Mutating a nanobody against a PIN domain-containing protein

The target is a PIN domain-containing protein from Thermodesulfobacteriota, possibly one domain of a longer chain. Its binding site is a largely helical surface, and the binder is a 115-residue nanobody. All structures and outcomes here are computed, so experiments might show something different.

Target sequence: MSDSRVFVDTNIFLYAALEDDFQQGKRAGAVNLLKGITDKLVYVNTQVLHEFYSIMLRHGASDEAIHDRLNAIIGETKVSVITVKTVKRCWDIRMKYRYNYWDCLILASALEHDCGILYTEDLQNGQIIEKTLKIVNPFVS

Starting nanobody: EVQLVESGGGLVQTGDSLRLSCAASGSGVNPFIMAWFRQAPGKQRELVARVTIGGPPEYADFAKVRFTISRDTAKQTVYLQMSSLRPEDTAVYYCAVSQFFTEYWGQGTQVTVSS

Predicted complex (target, then binder):
């Protein structure tokens, strides 16, 4: 597994960006994770960008504030584009693992870029996907 | 972890110029925001100038005419070119960067402008 390439799921950025009452106790964990991976090649995909915008809007953020945060994410990460090839790999992952569809699309992007770690809250901590991608939930001790 | 090293401060006379520099180091360092702040004795820290990746520089009103911020992306270094220095510019100048919604600060470099 490559420990130099990591993929970060949407909710990590959301917890770091939102006010304390959104997800009490998880903001500090998200911030600590982001500080700890500055030496890695950090990947997201275009789904992460779309989800971030949509959820921030639902929490009352202004477009200007959202743009500022997304421009920071775009400038500081490697943004993977979701292609038809990515989508078809997502289908294979869905059939094999039976995870939520959107999680499968994140997994497909992470595998496509040879990421060694996916940071996410939504999958089983410690599981290794396709013998190469380790799931790490930063919110469990 | 992001580490910042400032240089270029010193004692100068009114009317002189100084160039401050700040190098950000660390594996994977690529801060979105790089900025200069200053703090004069007995005053609050205030923004001097900042620059983002791909955006135009932003300046405090007192800095717009006399100071220029620039960024060398290959070296991850931010500069502050200060011209026509005045005694009022005497302060500790701090480099600051932001990456992944986290701010990192340098230890500061003293600029003293004598009349």
């Amino acid at each position: 597994m490559s420990d130099s390439r990591v993929f970060v799921d949407t909710n990590i950025f959301l917890y770091a960006a939102l006010e304390d009452d959104f997800q009490q106790g998880k903001r500090a964990g998200a911030v600590n994770l982001l500080k700890g991976i500055t030496d890695k090649l950090v990947y997201v995909n275009t789904q992460v960008l779309h989800e971030f915008y949509s959820i921030m809007l639902r929490h009352g953020a202004s477009d200007e504030a959202i743009h500022d945060r997304l421009n920071a994410i775009i400038g500081e990460t490697k943004v993977s584009v979701i292609t038809v090839k990515t989508v078809k790999r997502c289908w294979d992952i869905r059939m094999k693992y039976r995870y939520n569809y959107w999680d499968c699309l994140i997994l497909a992007s992470a595998l496509e870029h040879d990421c060694g770690i996916l940071y996410t809250e939504d999958l089983q901590n410690g599981q290794i996907i396709e013998k190469t991608l380790k799931i790490v939930n930063p919110f469990v001790s | 972890e992001v580490q910042l090293v400032e240089s270029g401060g010193g004692l100068v006379q009114t009317g002189d110029s100084l160039r401050l520099s700040c190098a950000a180091s660390g594996s994977g360092v690529n801060p979105f925001i790089m900025a200069w702040f200053r703090q004069a004795p007995g005053k609050q820290r205030e923004l001097v100038a900042r620059v983002t990746i791909g955006g135009p520089p932003e300046y405090a009103d007192f800095a717009k005419v006399r100071f220029t911020i620039s960024r060398d992306t290959a070296k991850q270094t931010v500069y502050l070119q200060m011209s026509s220095l005045r005694p009022e510019d005497t302060a500790v100048y701090y480099c600051a960067v932001s990456q992944f919604f986290t701010e990192y600060w340098g230890q500061g470099t003293q600029v003293t402008v004598s009349s």

Initially, the binder's CDR3 rests F100 on target L34, T38, V42, E76 and T77, and F101 on target A16, A17, R69 and I73. From CDR1, binder F32 lies against target N71, A72 and E76. Mutated positions always belong to the binder, and mutations carry forward only when they improve on the running best.

1. F to Y at position 100 changes the ring resting on target L34 and V42, in a residue whose backbone hydrogen-bonds to target E76. Under this mutation, predicted binding is worse. No reliable pose emerges; the loop as it stands may not accommodate the added hydroxyl.

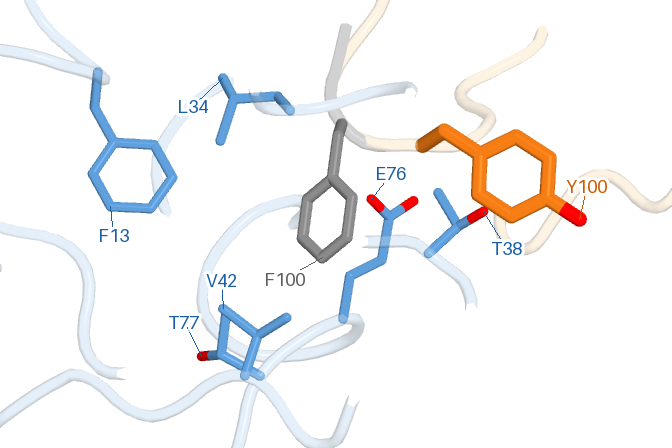
F to Y at position 100, with the old side chain gray, the new one orange, and target residues including L34, V42 and E76 blue. Only one of the repeated predictions is pictured each time, with dashes for its possible hydrogen bonds; the text goes by what most predictions agree on, which may be fewer bonds.

2. P to I at position 31 replaces a CDR1 residue that grazes target E76. The mutant shows a predicted gain in affinity and becomes the running best. I31 makes no lasting contact, but binder G26, V29 and F32 gain contacts with target T38, E76 and G75, respectively. Binder S27 leaves target D39, and binder N30 and F32 lose hydrogen bonds. Removing proline's constraint may let CDR1 resettle.

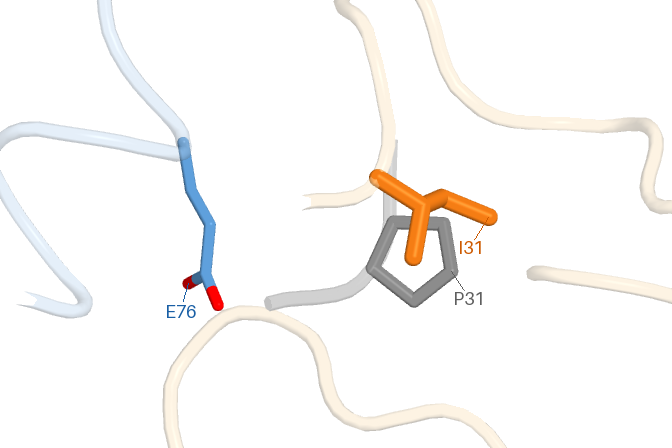
P to I at position 31, with target E76.

3. G to P at position 26 alters a CDR1 residue whose backbone hydrogen-bonds to target T38. Placed in the running best, it shifts predicted binding very unfavorably. The pose is uncertain, but proline, rigid and lacking an amide hydrogen, plausibly disturbs that backbone.

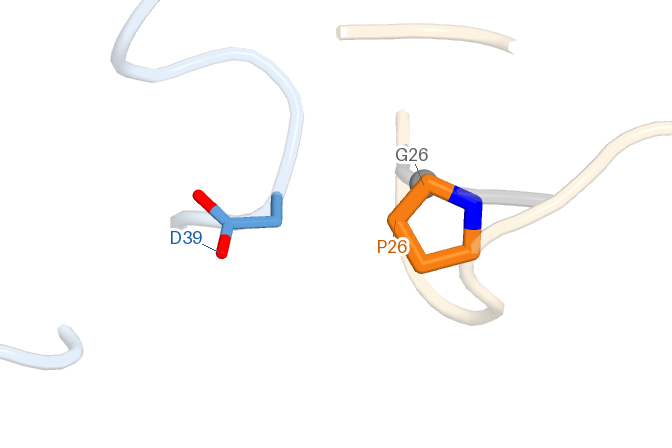
G to P at position 26, overlaid on the earlier pose with target D39.

4. R to K at position 50 and I to R at position 53 change CDR2 residues without stable contacts, while S to T at position 98 changes a CDR3 residue brushing target E76. Together they are predicted to be beneficial, and all carry forward. Binder R53 hydrogen-bonds to the backbone of target G75, and binder F100 now meets target I37. Arginine's reach may help, although no mutation is isolated.

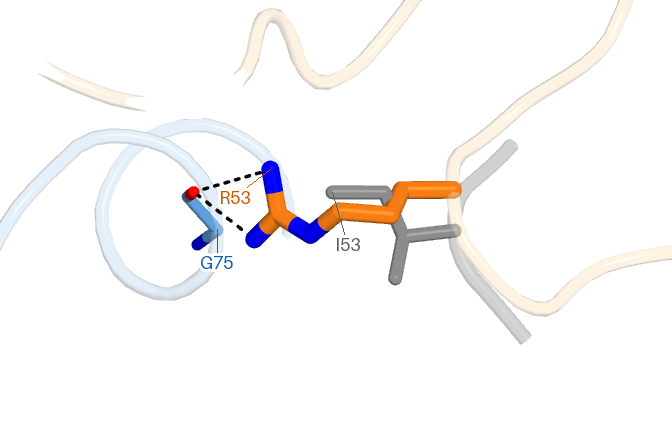
I to R at position 53, with target G75.

5. This mutant combines G to D at position 26, T to V at position 98 and F to I at position 100. G26 bonds through its backbone to target T38 and D39, T98 skims target E76, and F100 covers the target's hydrophobic patch around L34. Predicted binding is greatly diminished. Without a dependable pose, poorer filling of the patch is only one candidate cause.

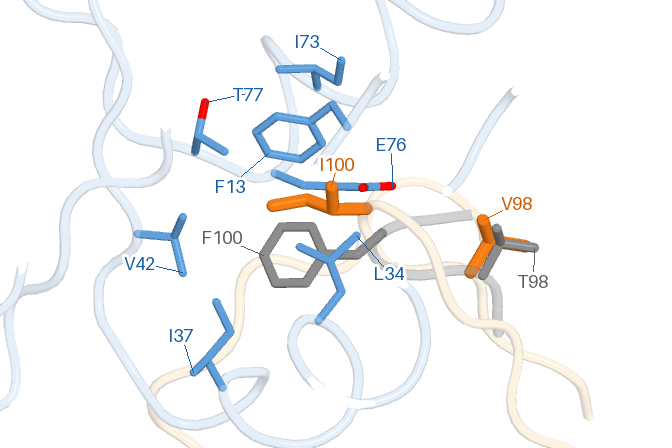
F to I at position 100 and T to V at position 98, overlaid on the earlier pose with target L34, I73 and E76.

6. F to Y at position 100 is evaluated again, now that the ring also touches target I37. The result is a far looser predicted binder than the running best. Its placement is unresolved, and the mutations kept so far apparently do not make room for the hydroxyl.

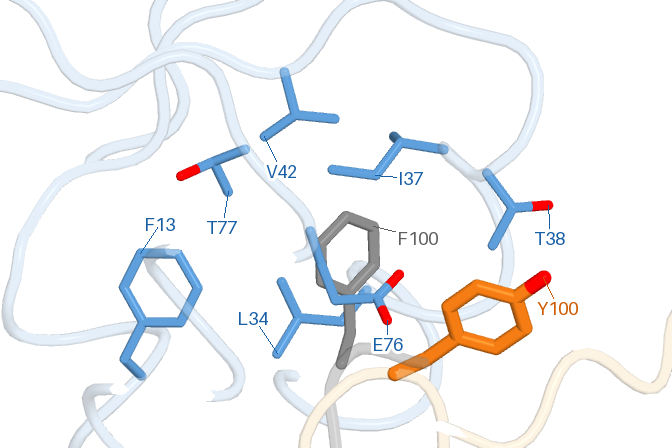
F to Y at position 100, with target L34, I37 and V42.

7. G to S at position 26, Q to Y at position 99 and F to T at position 100 all replace residues contacting target T38. Under these mutations, modelled binding is much worse. No clear pose results, though small, polar threonine seems a poor substitute for the ring.

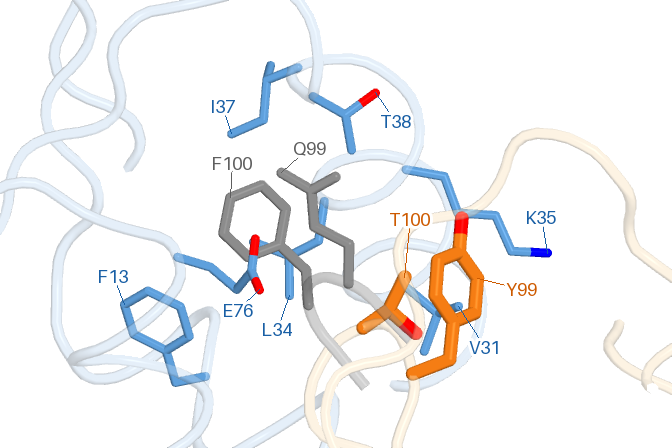
F to T at position 100 and Q to Y at position 99, with target L34, K35 and T38.

8. G to T at position 26 accompanies F to I at position 32 and Y to R at position 104. The old residues respectively bond to target T38 and D39, lie on target A72 and G75, and graze target K35 and T38. The mutant shows a large loss in predicted affinity. Its geometry is unreliable, so the cause remains open.

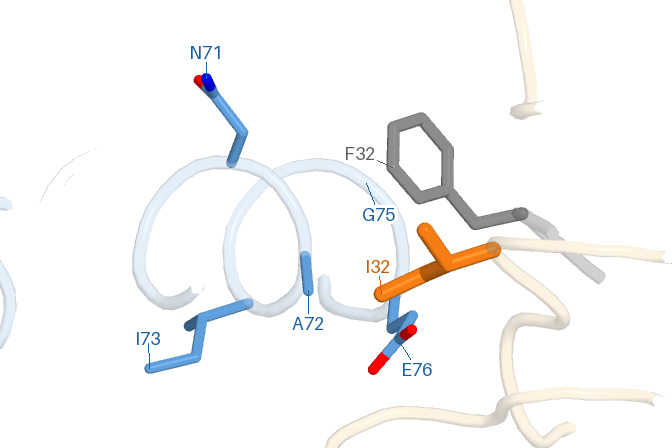
F to I at position 32, overlaid on the earlier pose with target A72 and G75.

9. T to G at position 102 removes a CDR3 side chain resting on target K35. In the running best, this shifts computed binding sharply for the worse. No trustworthy pose is found; lost packing or greater loop flexibility could be responsible in this sequence.

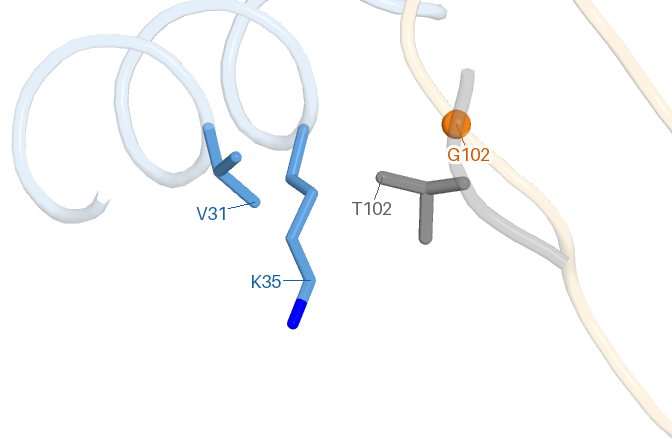
T to G at position 102, overlaid on the earlier pose with target V31 and K35.

10. V to A at position 29, F to I at position 100 and Y to N at position 104 shrink residues that respectively touch target E76, cover the hydrophobic patch and brush target K35 and T38. The set is predicted to be strongly detrimental. The pose is unsettled, perhaps because nonpolar surface is lost.

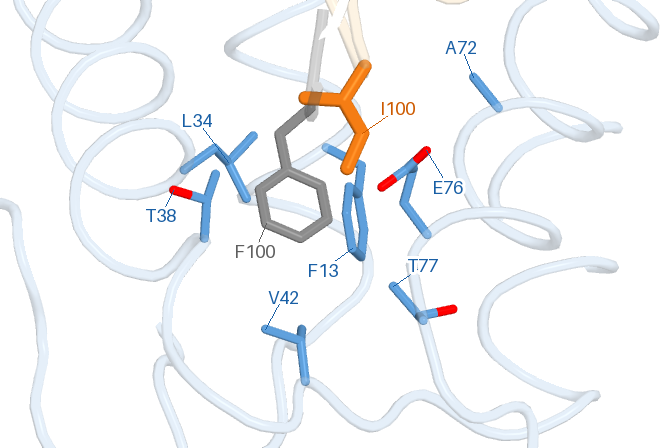
F to I at position 100, with target F13, L34 and V42.

11. G to Y at position 26 and S to N at position 27 alter the stretch beside target T38 and D39, while F to L at position 100 alters the residue on the patch. Expected binding is severely diminished, with no credible pose. Crowding in CDR1 or loss of the flat ring may contribute.

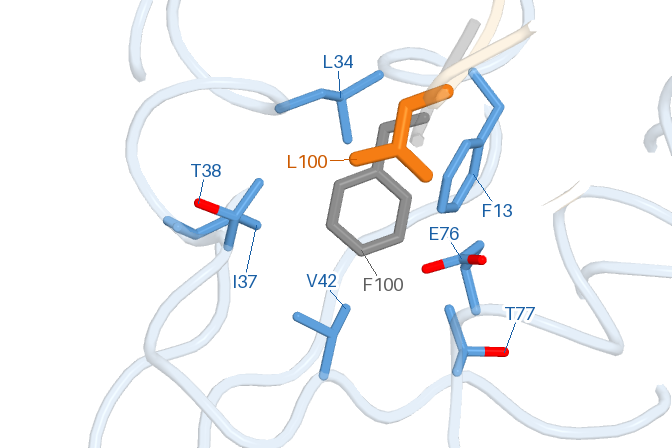
F to L at position 100, with target L34, I37 and V42.

12. F to I at position 32, Q to M at position 99 and F to G at position 100 replace residues lying on target A72, T38 and L34, respectively. This mutant is a much looser predicted binder than the running best. It cannot be placed reliably, plausibly because both aromatic contacts disappear.

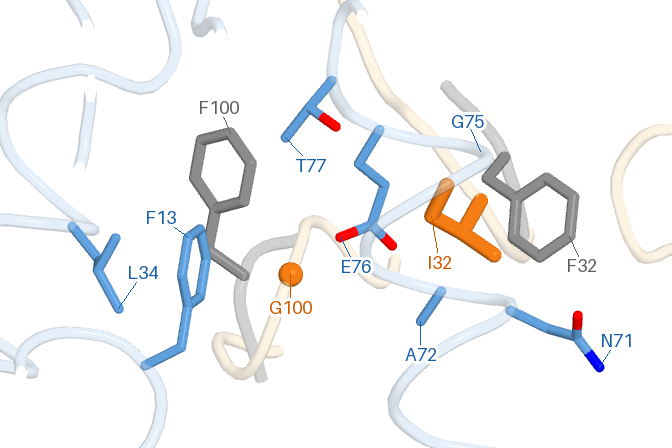
F to G at position 100 and F to I at position 32, overlaid on the earlier pose with target L34, A72 and E76.

13. I to P at position 31 restores the starting residue, alongside F to Y at position 100 and T to G at position 102. I31 has no stable contact, F100 covers the patch, and T102 touches target K35. Under these mutations, predicted binding is far better, and the mutant becomes the running best. The pose shifts: binder Y100 lies against target F13, L34, T38, I73, E76 and T77, hydrogen-bonds to the L34 backbone and retains its own backbone bond to E76. Binder G102 grazes target R69, binder I33 meets target D68, and binder K50 and R53 form salt bridges with target D68 and E76, respectively. The binder's N-terminus leaves target K35 and T38. Since Y100 and G102 are each unfavorable alone, the mutations appear to cooperate, perhaps with glycine letting CDR3 turn so that the hydroxyl finds a partner. The share owed to P31 is unknown.

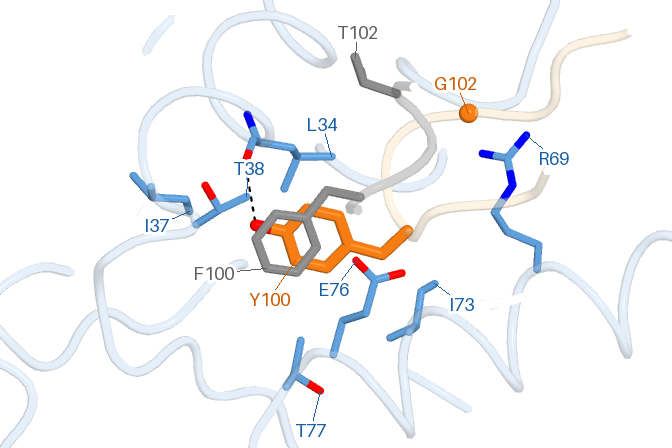
F to Y at position 100 and T to G at position 102, with target L34, R69 and E76.

14. S to K at position 27, T to S at position 98 and E to L at position 103 change residues that respectively skim target K35, press on target R69 and skim R69. The mutant shows a steep loss in computed affinity. The pose is indeterminate, but added lysine and lost glutamate may both be unwelcome near these basic residues.

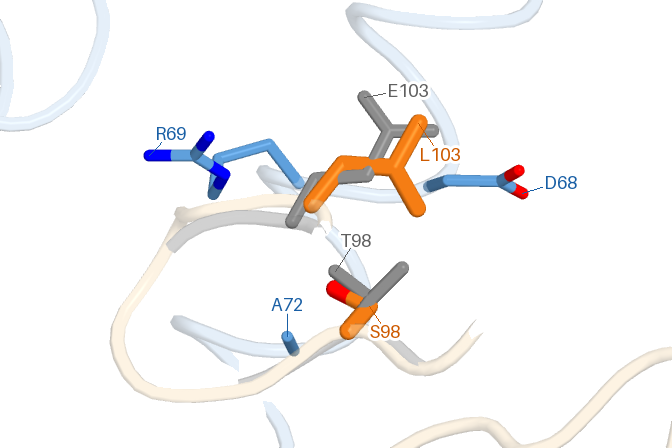
T to S at position 98 and E to L at position 103, overlaid on the earlier pose with target D68 and R69.

15. I to T at position 33, Y to F at position 100 and G to L at position 102 replace residues touching target D68, L34 and, faintly, R69. Placed in the running best, they shift predicted binding very unfavorably. No firm pose remains; the missing hydroxyl or added bulk at position 102 could explain this.

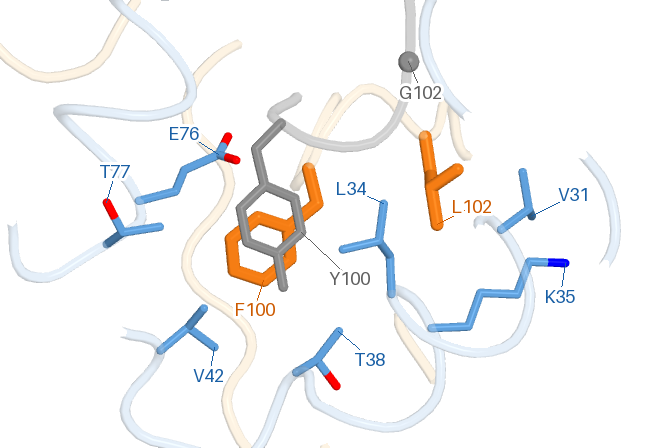
Y to F at position 100 and G to L at position 102, with target L34, K35 and T38.

16. T to S at position 98 and G to K at position 102 change residues beside target R69, while Y to P at position 100 changes the one bonded to target L34 and E76. The combination is predicted to be highly detrimental. Its pose is doubtful, though proline likely sacrifices both ring packing and backbone geometry.

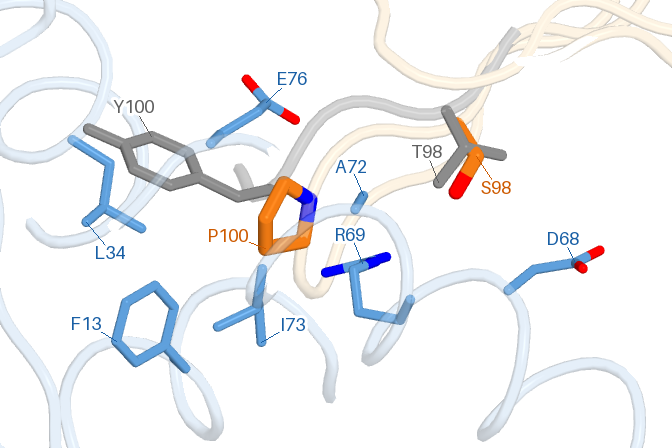
Y to P at position 100 and T to S at position 98, overlaid on the earlier pose with target L34, R69 and E76.

17. F to H at position 32 changes the ring on target N71, A72, G75 and E76. With it come Y to L at position 100, on the patch, and G to F at position 102, near target R69. Modelled binding is greatly diminished, and no dependable contacts are available to explain why.

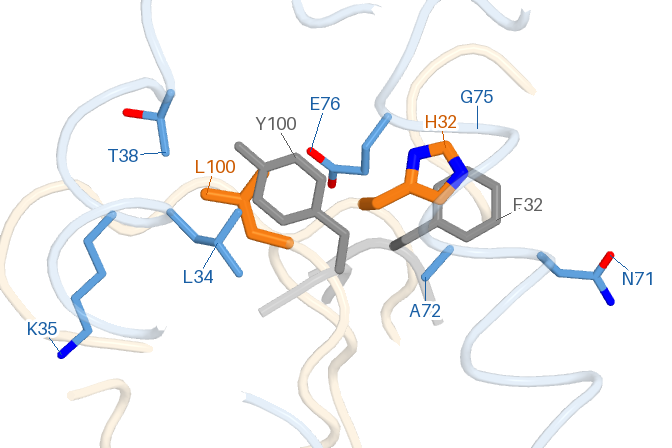
Y to L at position 100 and F to H at position 32, with target L34, A72 and E76.

18. F to K at position 32, Y to F at position 100 and G to D at position 102 alter the same residues, beside target A72, L34 and R69. The result is a far looser predicted binder than the running best. No convincing pose forms, possibly because charges replace a nonpolar ring and a flexible glycine while the hydroxyl is lost.

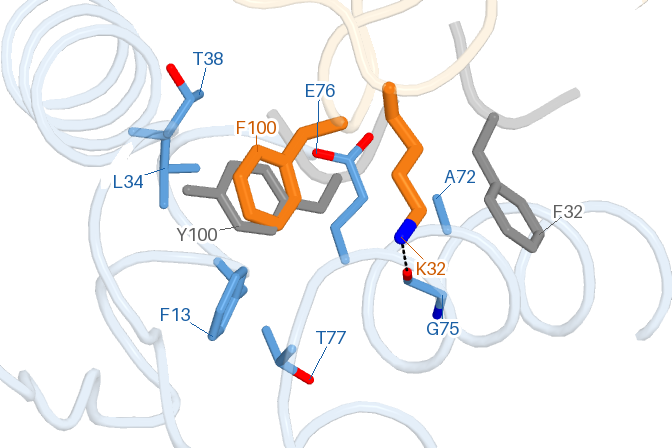
Y to F at position 100 and F to K at position 32, with target L34, A72 and E76.

The overall best is mutant 13, which has a confidently modelled interface and is predicted to bind far better than the start. It differs from the start by carrying K50, R53, T98, Y100 and G102.

Final nanobody: EVQLVESGGGLVQTGDSLRLSCAASGSGVNPFIMAWFRQAPGKQRELVAKVTRGGPPEYADFAKVRFTISRDTAKQTVYLQMSSLRPEDTAVYYCAVTQYFGEYWGQGTQVTVSS

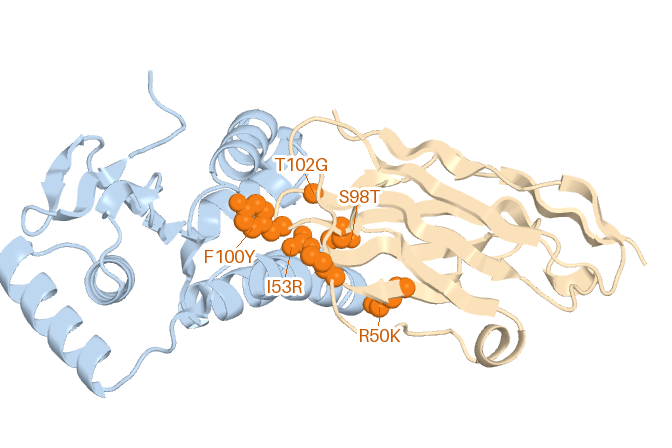
The final complex, with the target pale blue, the binder pale orange and side chains that differ from the start as orange spheres.

The predictions favor a binder with an aromatic center. Binder Y100 fills the target patch around F13, L34 and I73 and bonds to the target backbone, but is favored only when introduced with G102 and P31. Binder F101 covers target V31, L34 and K35, and binder F32 lies along the target helix from N71 to E76. Around this center, basic side chains at binder positions 50 and 53 pair with target D68 and E76, while the branched binder residues I33 and T98 rest on target D68 and R69.

The predictions disfavor proline at binder position 26. They also disfavor other replacements there, nonaromatic residues at position 100, loss of F32, and side chains at position 102 in the final pose, although these appear only in combined mutants. Mutations that are unfavorable separately can still be favored together.